# Designing a minibinder against a bacterial CarD C-terminal domain-containing protein

Target, CarD C-terminal domain-containing protein: MNLKVGDFVSGNGISIGEFLGIQELGIQGTDHFMKIKDSHKQAIHYLPVSSESNFRKLPSRSTITRNLGILKDEKAIDIGEIEGSRYNYFKAKLEKNEFKSEIEVFHDLQVLKRDKEATLGEKKLLNGLKEKLVYELGHILAKDSKEVEGMLELQ

Starting binder: MTEKEALEVVKDFLGDDADEYELKEVEKEGNDFKVAAYNKENPDALPGAMLIIVDEEGNLTEIISFGPPEDVAKYLQ

The predicted pose of the binder on its target:
Amino acid sequence: MNLKVGDFVSGNGISIGEFLGIQELGIQGTDHFMKIKDSHKQAIHYLPVSSESNFRKLPSRSTITRNLGILKDEKAIDIGEIEGSRYNYFKAKLEKNEFKSEIEVFHDLQVLKRDKEATLGEKKLLNGLKEKLVYELGHILAKDSKEVEGMLELQ
Amino acid sequence: MTEKEALEVVKDFLGDDADEYELKEVEKEGNDFKVAAYNKENPDALPGAMLIIVDEEGNLTEIISFGPPEDVAKYLQ
Repeated sequence: MNLKVGDFVSGNGISIGEFLGIQELGIQGTDHFMKIKDSHKQAIHYLPVSSESNFRKLPSRSTITRNLGILKDEKAIDIGEIEGSRYNYFKAKLEKNEFKSEIEVFHDLQVLKRDKEATLGEKKLLNGLKEKLVYELGHILAKDSKEVEGMLELQ
Repeated sequence: MTEKEALEVVKDFLGDDADEYELKEVEKEGNDFKVAAYNKENPDALPGAMLIIVDEEGNLTEIISFGPPEDVAKYLQ
């Protein structure tokens, strides 16, 4: 991924972070870290440069529009095909750090909740994911949280 | 601000994940507190450890993440 100072990224527990460059840290200044300002939590993160692969850039408005169409499906995307733990499946899918995958998991969790089939762990996962998506989309689309929550509701 | 209060700030930051970490080595450096958090449940995770800076007012200001947890020692001196 070709990051430039000022690019916005998501990943590694950071909902939206501004890449501020590479910082040398350590006793002799030999360790190289990504310097990222967390917009949501107002903290500076220093992460190993190997962490770059666990970040993604923010989606374009057209990517958002296309993927929000997933929420119009009355049926779950993956639930009927899951073998073993649904929770571990959803966690693994979210660890890909792909915007489409996040929307797909969000959709399936909302379907489970609507149908009164979501476990406590799945409800917690849904709430955390909702908070992340609301913040990220509000930033990209310049909309308040209530407007974005409306966009994320099951159709 | 006390050491205990700084540890509580870090626990609040970690939230539901706080049980996965062992918090150690709260040092005061000038007016700031340094808290080391080691991922005891998954030491191979990224991060496997963090050095978290809490200022005198109780704000979490910086987080340094490490792959190998032994790297934290480079920054505790």

All structures and binding effects here are model predictions, so experiments might show something different.

## Mutant 1

Do Leu60Ala and Glu62Tyr hurt the starting design's binding?

Result: Yes, they hurt predicted binding badly. In the starting design, the first baseline, loop residue Leu60 grazes target Gln42 and Ala43, while Glu62 on strand 4 rests against target Tyr46. The mutant cannot be placed reliably on the target, leaving the cause unclear. Neither mutation is kept.

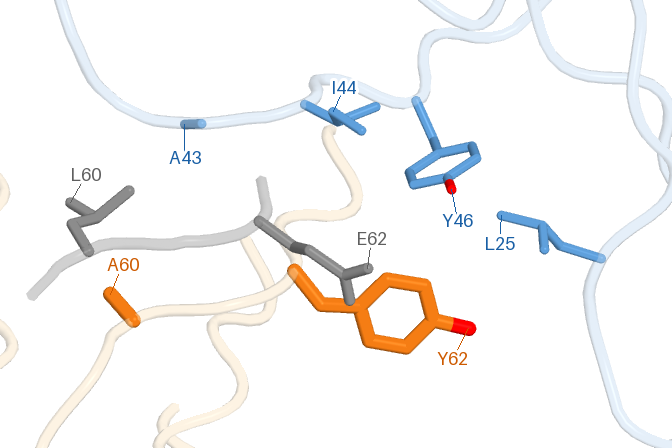
Glu62Tyr and Leu60Ala, with old side chains in gray, new ones in orange, and target Leu25, Ala43, Ile44 and Tyr46 in blue. Only one of the repeated predictions is pictured each time, with dashes for its possible hydrogen bonds; the text counts only contacts that most of the models share.

## Mutant 2

Would Glu62Asp with Tyr75Asp be considered an affinity-maturing change?

Result: No, it erodes predicted affinity, and the baseline stands. Tyr75 on helix 2 lies against target Leu25, Gly26 and Phe33 and hydrogen-bonds to Asp31. Asp75 trades these for target Ile27, which binder Phe66 also picks up. Asp62 adds a hydrogen bond to target Tyr46, but losing the aromatic cover at position 75 probably outweighs the gains.

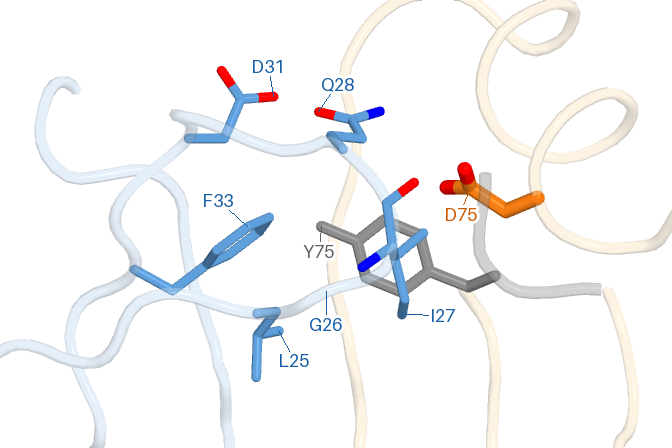
Tyr75Asp beside target Leu25, Gly26, Ile27, Asp31 and Phe33.

## Mutant 3

Do Phe13Gln and Glu62Met weaken or strengthen the binder's grip?

Result: They weaken the modelled grip and are dropped. Phe13 on helix 1 leans on target Lys41, which Gln13 only brushes. Met62 preserves the contact with target Tyr46. The likelier cost is the missing ring, a good partner for lysine's hydrocarbon stem.

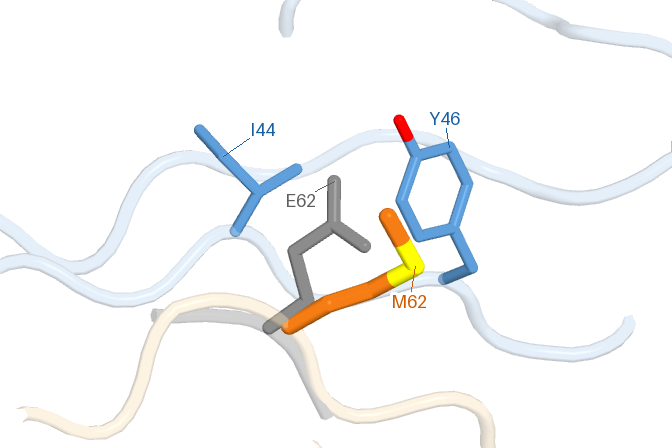
Glu62Met near target Ile44 and Tyr46.

## Mutant 4

Is binding better after Ile64Leu and Tyr75Val, or not?

Result: No, it is predicted to be worse, so the baseline stays. Ile64 on strand 4 nestles among target Leu25, Phe33 and Tyr46, whereas the differently branched leucine misses Phe33. Val75 exchanges the tyrosine's contacts for target Ile27. Both replacements are hydrophobic, suggesting that this patch also needs shape and reach.

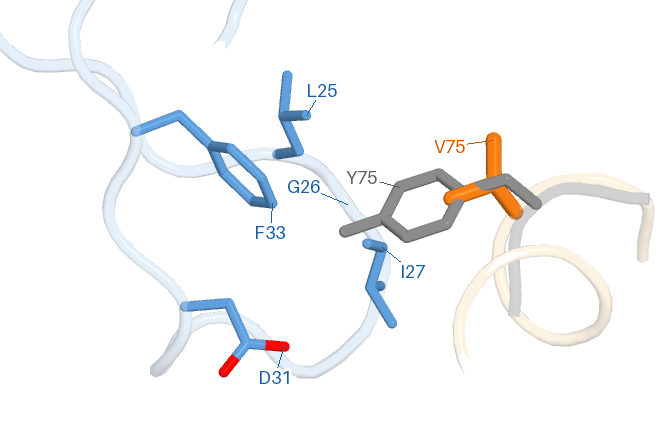
Tyr75Val beside target Leu25, Gly26, Ile27, Asp31 and Phe33.

## Mutant 5

How does Leu60Met with Ile63Phe rate: helps, hurts, or neutral?

Result: It hurts predicted binding severely and is discarded. Ile63 on strand 4 forms backbone hydrogen bonds with target Ile44 and Tyr46 and sits against His45. No dependable bound arrangement emerges for the mutant. A bulky ring may disturb the strand pairing, though Met60 could contribute.

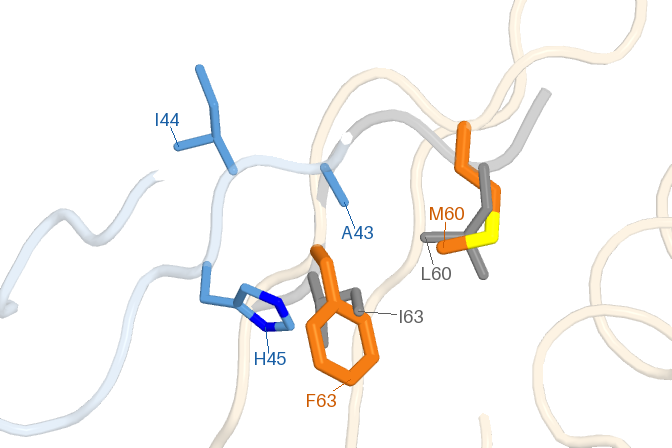
Ile63Phe and Leu60Met near target Ala43, Ile44 and His45.

## Mutant 6

Do Glu41Lys and Ala73Lys hurt binding?

Result: No, they help predicted binding, and both enter the baseline. Binder position 41, in a loop, and position 73, on helix 2, have no persistent target contact before or after. The binder's net charge becomes less negative, but the contacts do not explain the gain.

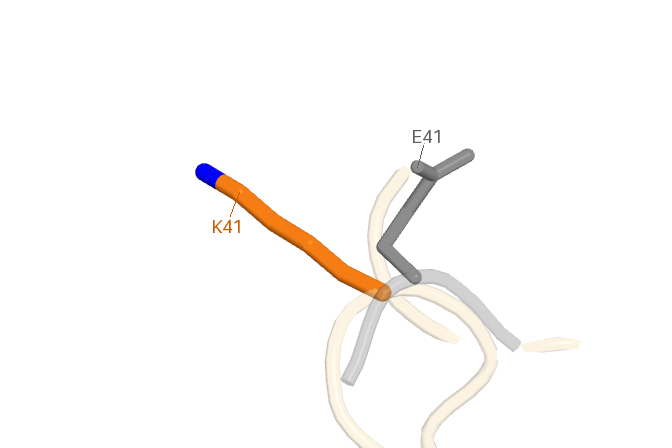
Glu41Lys, with no target residue close enough to draw.

## Mutant 7

Would Asp16Glu with Ile64Gln count as affinity maturation?

Result: No, computed affinity falls sharply, and the pair is rejected. Loop residue Asp16 only skims target Lys124, while Ile64 fits against target Leu25, Phe33 and Tyr46. The mutant's placement is uncertain, but a polar amide in that hydrophobic patch seems more damaging than a longer acid in the loop.

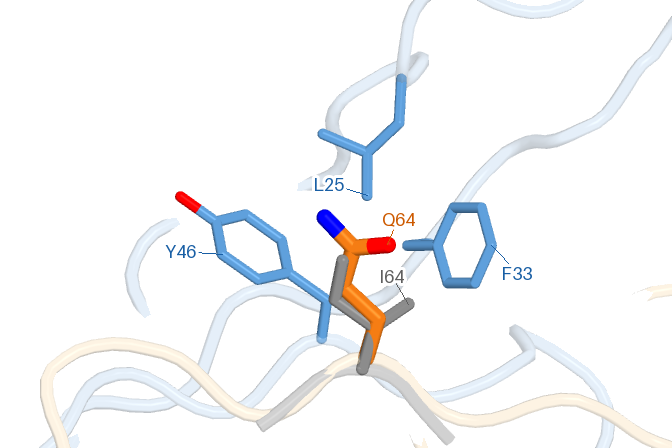
Ile64Gln overlaid on the earlier pose, with target Leu25, Phe33 and Tyr46.

## Mutant 8

Could you advise whether Ile63Met and Lys74Ile weaken or strengthen the grip?

Result: They greatly weaken the predicted grip, and neither is kept. Lys74 on helix 2 forms a salt bridge with target Asp31, whereas uncharged Ile74 merely grazes target Ile27. Met63 retains the backbone bonds and the contact with target His45, but binder Glu62 loses target Tyr46. The broken salt bridge is a plausible cause, possibly compounded by altered strand packing.

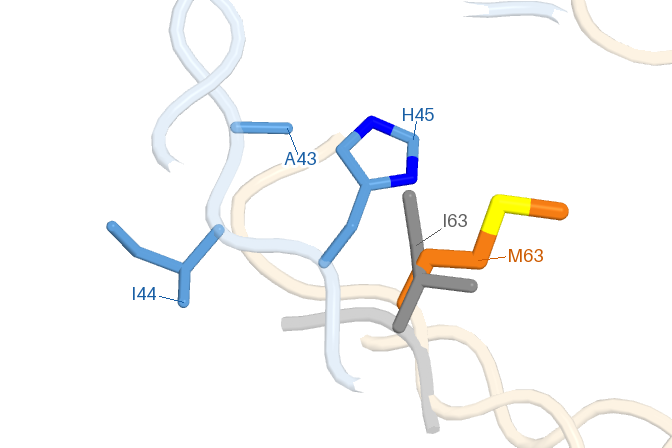
Ile63Met beside target Ala43, Ile44 and His45.

## Mutant 9

Is binding better after Phe13Met and Thr61Ser, or not?

Result: No, modelled binding is worse, and the baseline holds. Flexible Met13 fails to maintain the ring's contact with target Lys41. Ser61 on strand 4 keeps threonine's backbone hydrogen bond to target Ile44. As with glutamine at position 13, the loss may reflect a need for a broad, flat side chain there.

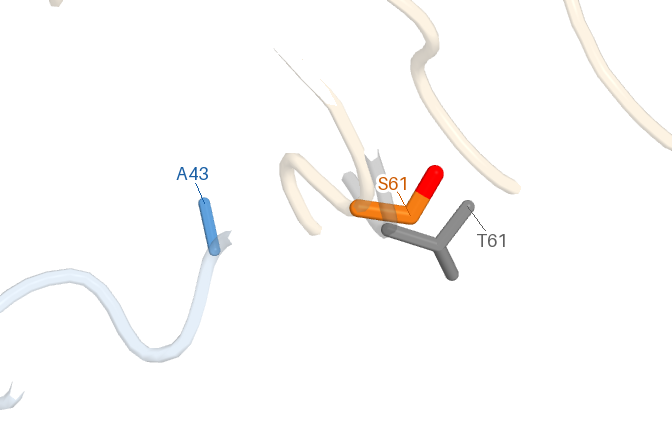
Thr61Ser near target Ala43.

## Mutant 10

Is Ile64Asp with Ser65Ala helpful, harmful, or neutral?

Result: Very harmful to predicted binding, so both are dropped. Ser65 on strand 4 pairs its backbone with target Tyr46 and touches Leu47. The mutant yields no trustworthy complex. Alanine could in principle keep that backbone bond, so suspicion falls on Asp64, whose charge would be costly to bury against target Leu25, Phe33 and Tyr46.

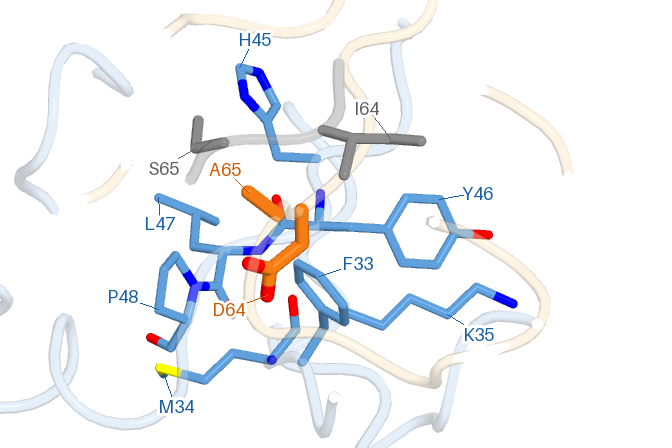
Ile64Asp and Ser65Ala overlaid on the earlier pose, near target Phe33, Tyr46 and Leu47.

## Mutant 11

Do Ser65Val and Phe66Arg hurt binding?

Result: Yes, they hurt computed binding and are not retained. The binder shifts, with Val65 bonding to the backbone of target Ile44 instead of Tyr46. Phe66 on strand 4 meets target Phe33, but Arg66 lies on target Ala43 and hydrogen-bonds to the Lys41 backbone. Binder Thr61 and Ile63 lose their bonds to target Ile44, and Glu62 leaves target Tyr46 for a hydrogen bond with His45. The original strand alignment appears to fit better.

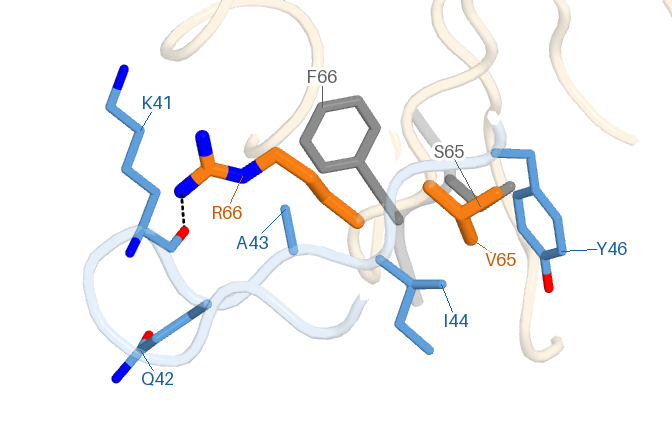
Ser65Val and Phe66Arg near target Lys41, Ala43, Ile44 and Tyr46, with the old binder overlaid on the new pose.

## Mutant 12

Would Ser65Met with Tyr75Ile be considered affinity-maturing?

Result: No, it erodes predicted affinity heavily, leaving the baseline unchanged. Binder Ser65 sits against target Tyr46 and Leu47, and Tyr75 in this baseline rests on target Leu25. The mutant has no reliable docking position. Methionine may crowd the paired strands while isoleucine lacks tyrosine's reach, but their effects cannot be separated.

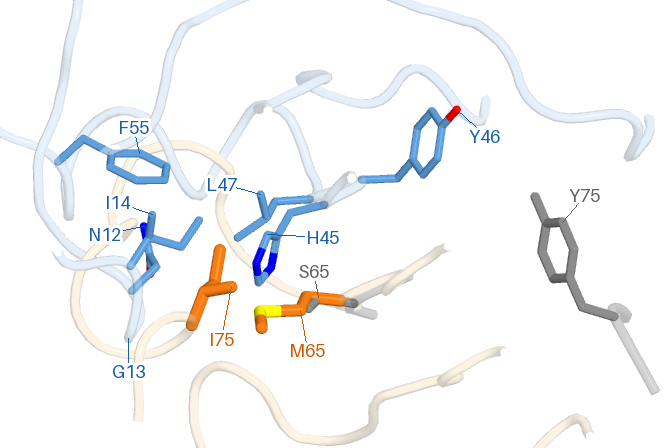
Ser65Met and Tyr75Ile overlaid on the earlier pose, with target Asn12, His45, Tyr46 and Leu47.

## Mutant 13

Do Leu46Val and Lys74Ala loosen or tighten the binder's grip?

Result: They loosen the modelled grip and are set aside. Binder loop residue Leu46 lightly touches target Asn12, Ser50 and Asn54, and the shorter valine makes no lasting contact. Ala74 gives up the salt bridge to target Asp31, and binder Ile64 loses target Phe33. This again suggests that the charge pair matters, although lost packing may share the blame.

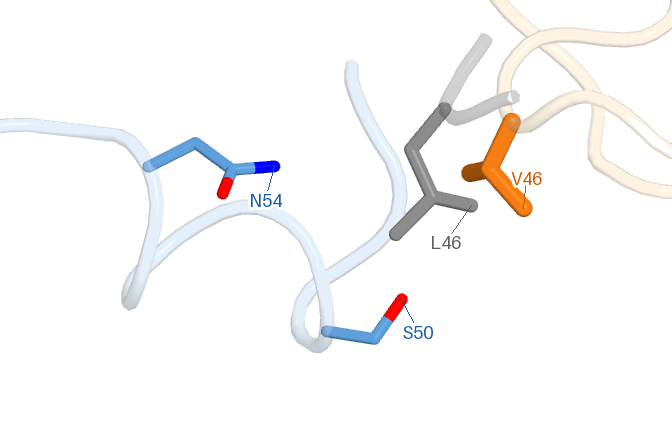
Leu46Val near target Ser50 and Asn54.

## Mutant 14

Is binding better after Leu46Phe and Leu60Tyr, or not?

Result: Yes, predicted binding is better, and both join the baseline. Each leucine makes only glancing contact. Phe46 now settles against target Asn12, Leu47, Pro48 and Ser51, and Tyr60 against target Lys41. Binder Phe13 also gains a backbone hydrogen bond to that lysine and contact with target His45. The larger rings probably fill gaps beside the paired strands, though neither can be credited alone.

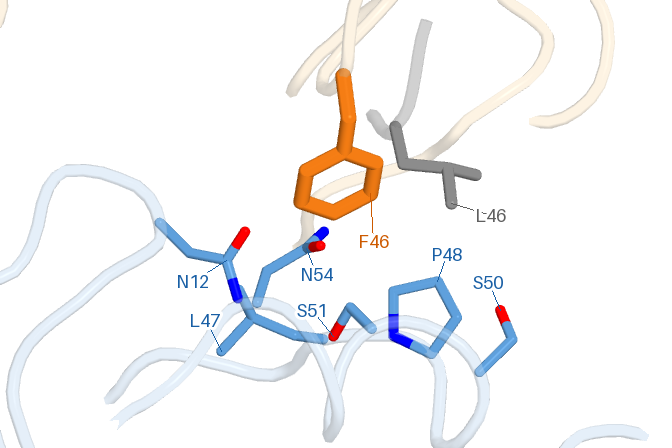
Leu46Phe beside target Asn12, Leu47, Pro48 and Ser51.

## Mutant 15

How does Asp16Tyr with Asp17Glu rate: helps, hurts, or neutral?

Result: It helps computed binding and becomes the baseline. Where Asp16 hardly reaches target Lys124, Tyr16 lies along a target helix at Lys124, Leu125 and Gly128. Its loop neighbour Asp17 has no stable partner, but Glu17 forms a salt bridge with target Lys91. Binder Glu20 also gains a hydrogen bond to target Tyr87. The ring's surface and the acid's extra length may both contribute.

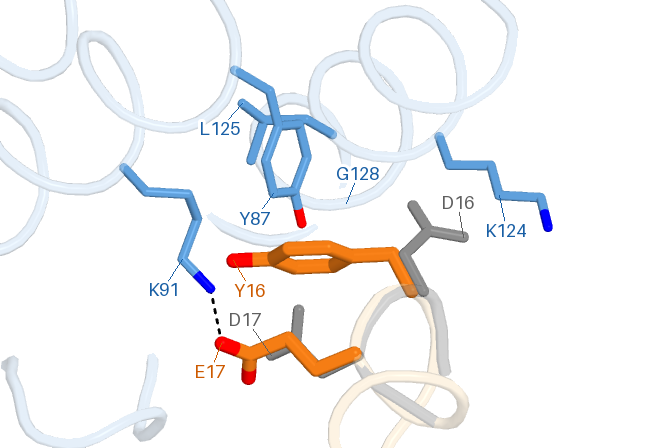
Asp16Tyr and Asp17Glu near target Tyr87, Lys91, Lys124, Leu125 and Gly128, with the old binder overlaid on the new pose.

## Mutant 16

Do Glu17Ala and Phe46Tyr hurt binding?

Result: Yes, predicted binding suffers, so the baseline remains. Ala17 cannot form the salt bridge with target Lys91, and binder Tyr16 loses target Leu125. Tyrosine at binder position 46 keeps target Pro48 and Ser51 but loses Asn12 and Leu47. The missing charge, a poorly accommodated hydroxyl, or both could be responsible.

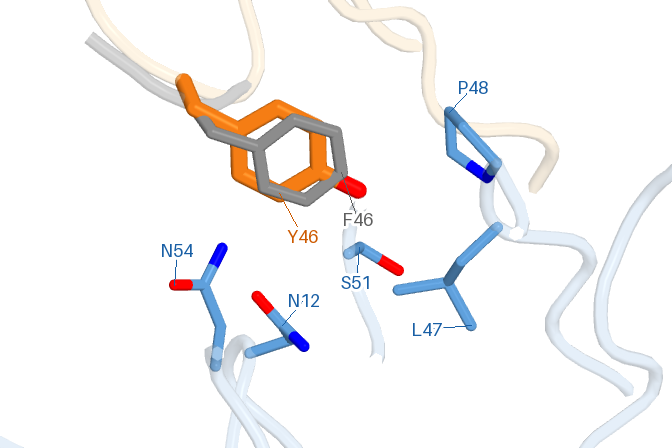
Phe46Tyr beside target Asn12, Leu47, Pro48 and Ser51.

## Mutant 17

Would Phe46Glu with Tyr75Lys mature the binder's affinity?

Result: No, expected affinity drops steeply, and both are rejected. In the baseline, Phe46 covers the target patch around Leu47 and Pro48, while Tyr75 covers target Leu25 and Gly26. The mutant finds no convincing position on the target. Charged side chains are probably poor substitutes for rings on these largely nonpolar surfaces.

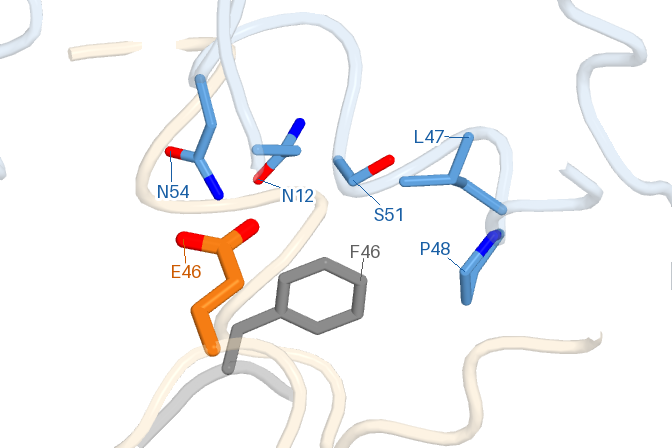
Phe46Glu overlaid on the earlier pose, with target Asn12, Leu47, Pro48 and Ser51.

## Mutant 18

Could you say whether Tyr16Gln and Phe46Leu weaken or strengthen the grip?

Result: They weaken the predicted grip and are not carried forward. Gln16 only brushes target Lys124, and Leu46 trades the ring's packing for a faint touch on target Asn54. Binder Glu17 and Glu20 also lose their links to target Lys91 and Tyr87, suggesting that one or both rings help position those polar contacts.

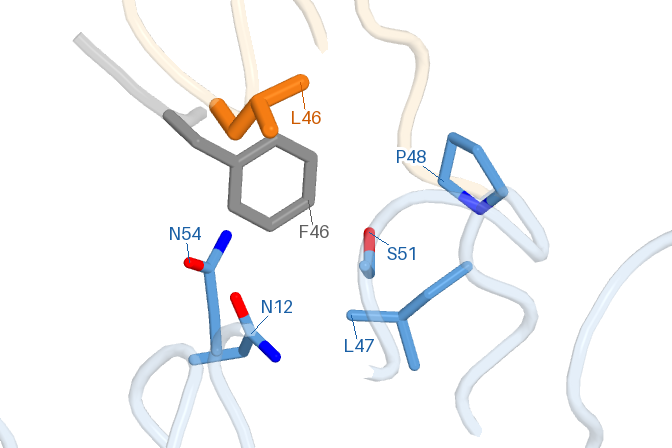
Phe46Leu beside target Asn12, Leu47, Pro48, Ser51 and Asn54.

## Which design is best overall?

Mutant 15 is predicted to bind far better than the starting design, with a confidently modelled interface. It carries Asp16Tyr, Asp17Glu, Glu41Lys, Leu46Phe, Leu60Tyr and Ala73Lys.

Final binder: MTEKEALEVVKDFLGYEADEYELKEVEKEGNDFKVAAYNKKNPDAFPGAMLIIVDEEGNYTEIISFGPPEDVKKYLQ

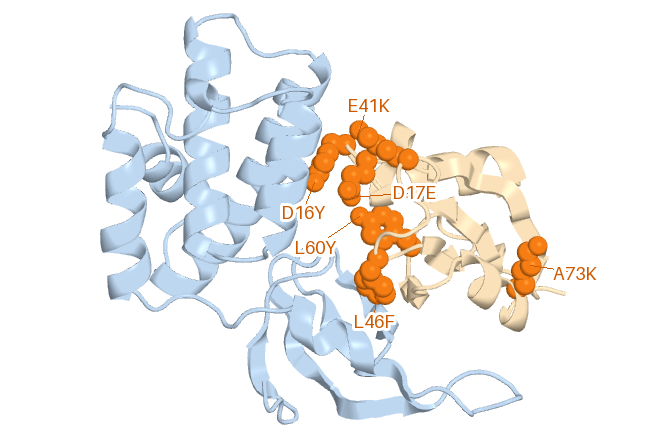
The whole final complex, with the target in pale blue, the binder in pale orange, and side chains that differ from the start as orange spheres.

## What does this target want from a binder?

The predictions favor binder strand 4 pairing with target Ile44 and Tyr46 through the backbones of Thr61, Ile63 and Ser65. Since the mutations come in pairs, individual side-chain preferences are inferences. They point to isoleucine at 63, a small residue at 65, and hydrophobic Ile64 and Phe66 against target Phe33. Glu62 rests on target Tyr46, and no mutant replacing it improves.

Around that strand, the predictions favor aromatic rings: Phe13 and Tyr60 at target Lys41, Phe46 at target Leu47 and Pro48, Tyr16 along the target's Lys124 helix, and Tyr75 over target Leu25 and Gly26. They also favor long, complementary charges, with Lys74 meeting target Asp31, and Glu17 and Glu20 meeting target Lys91. The binder's lysines at 41 and 73 are favored as a pair, for no evident structural reason.

The changes to avoid, by these predictions, are polar or charged residues at binder position 64, extra bulk at 63 or 65, replacing the interface rings, breaking the salt bridges, and shifting the strand alignment.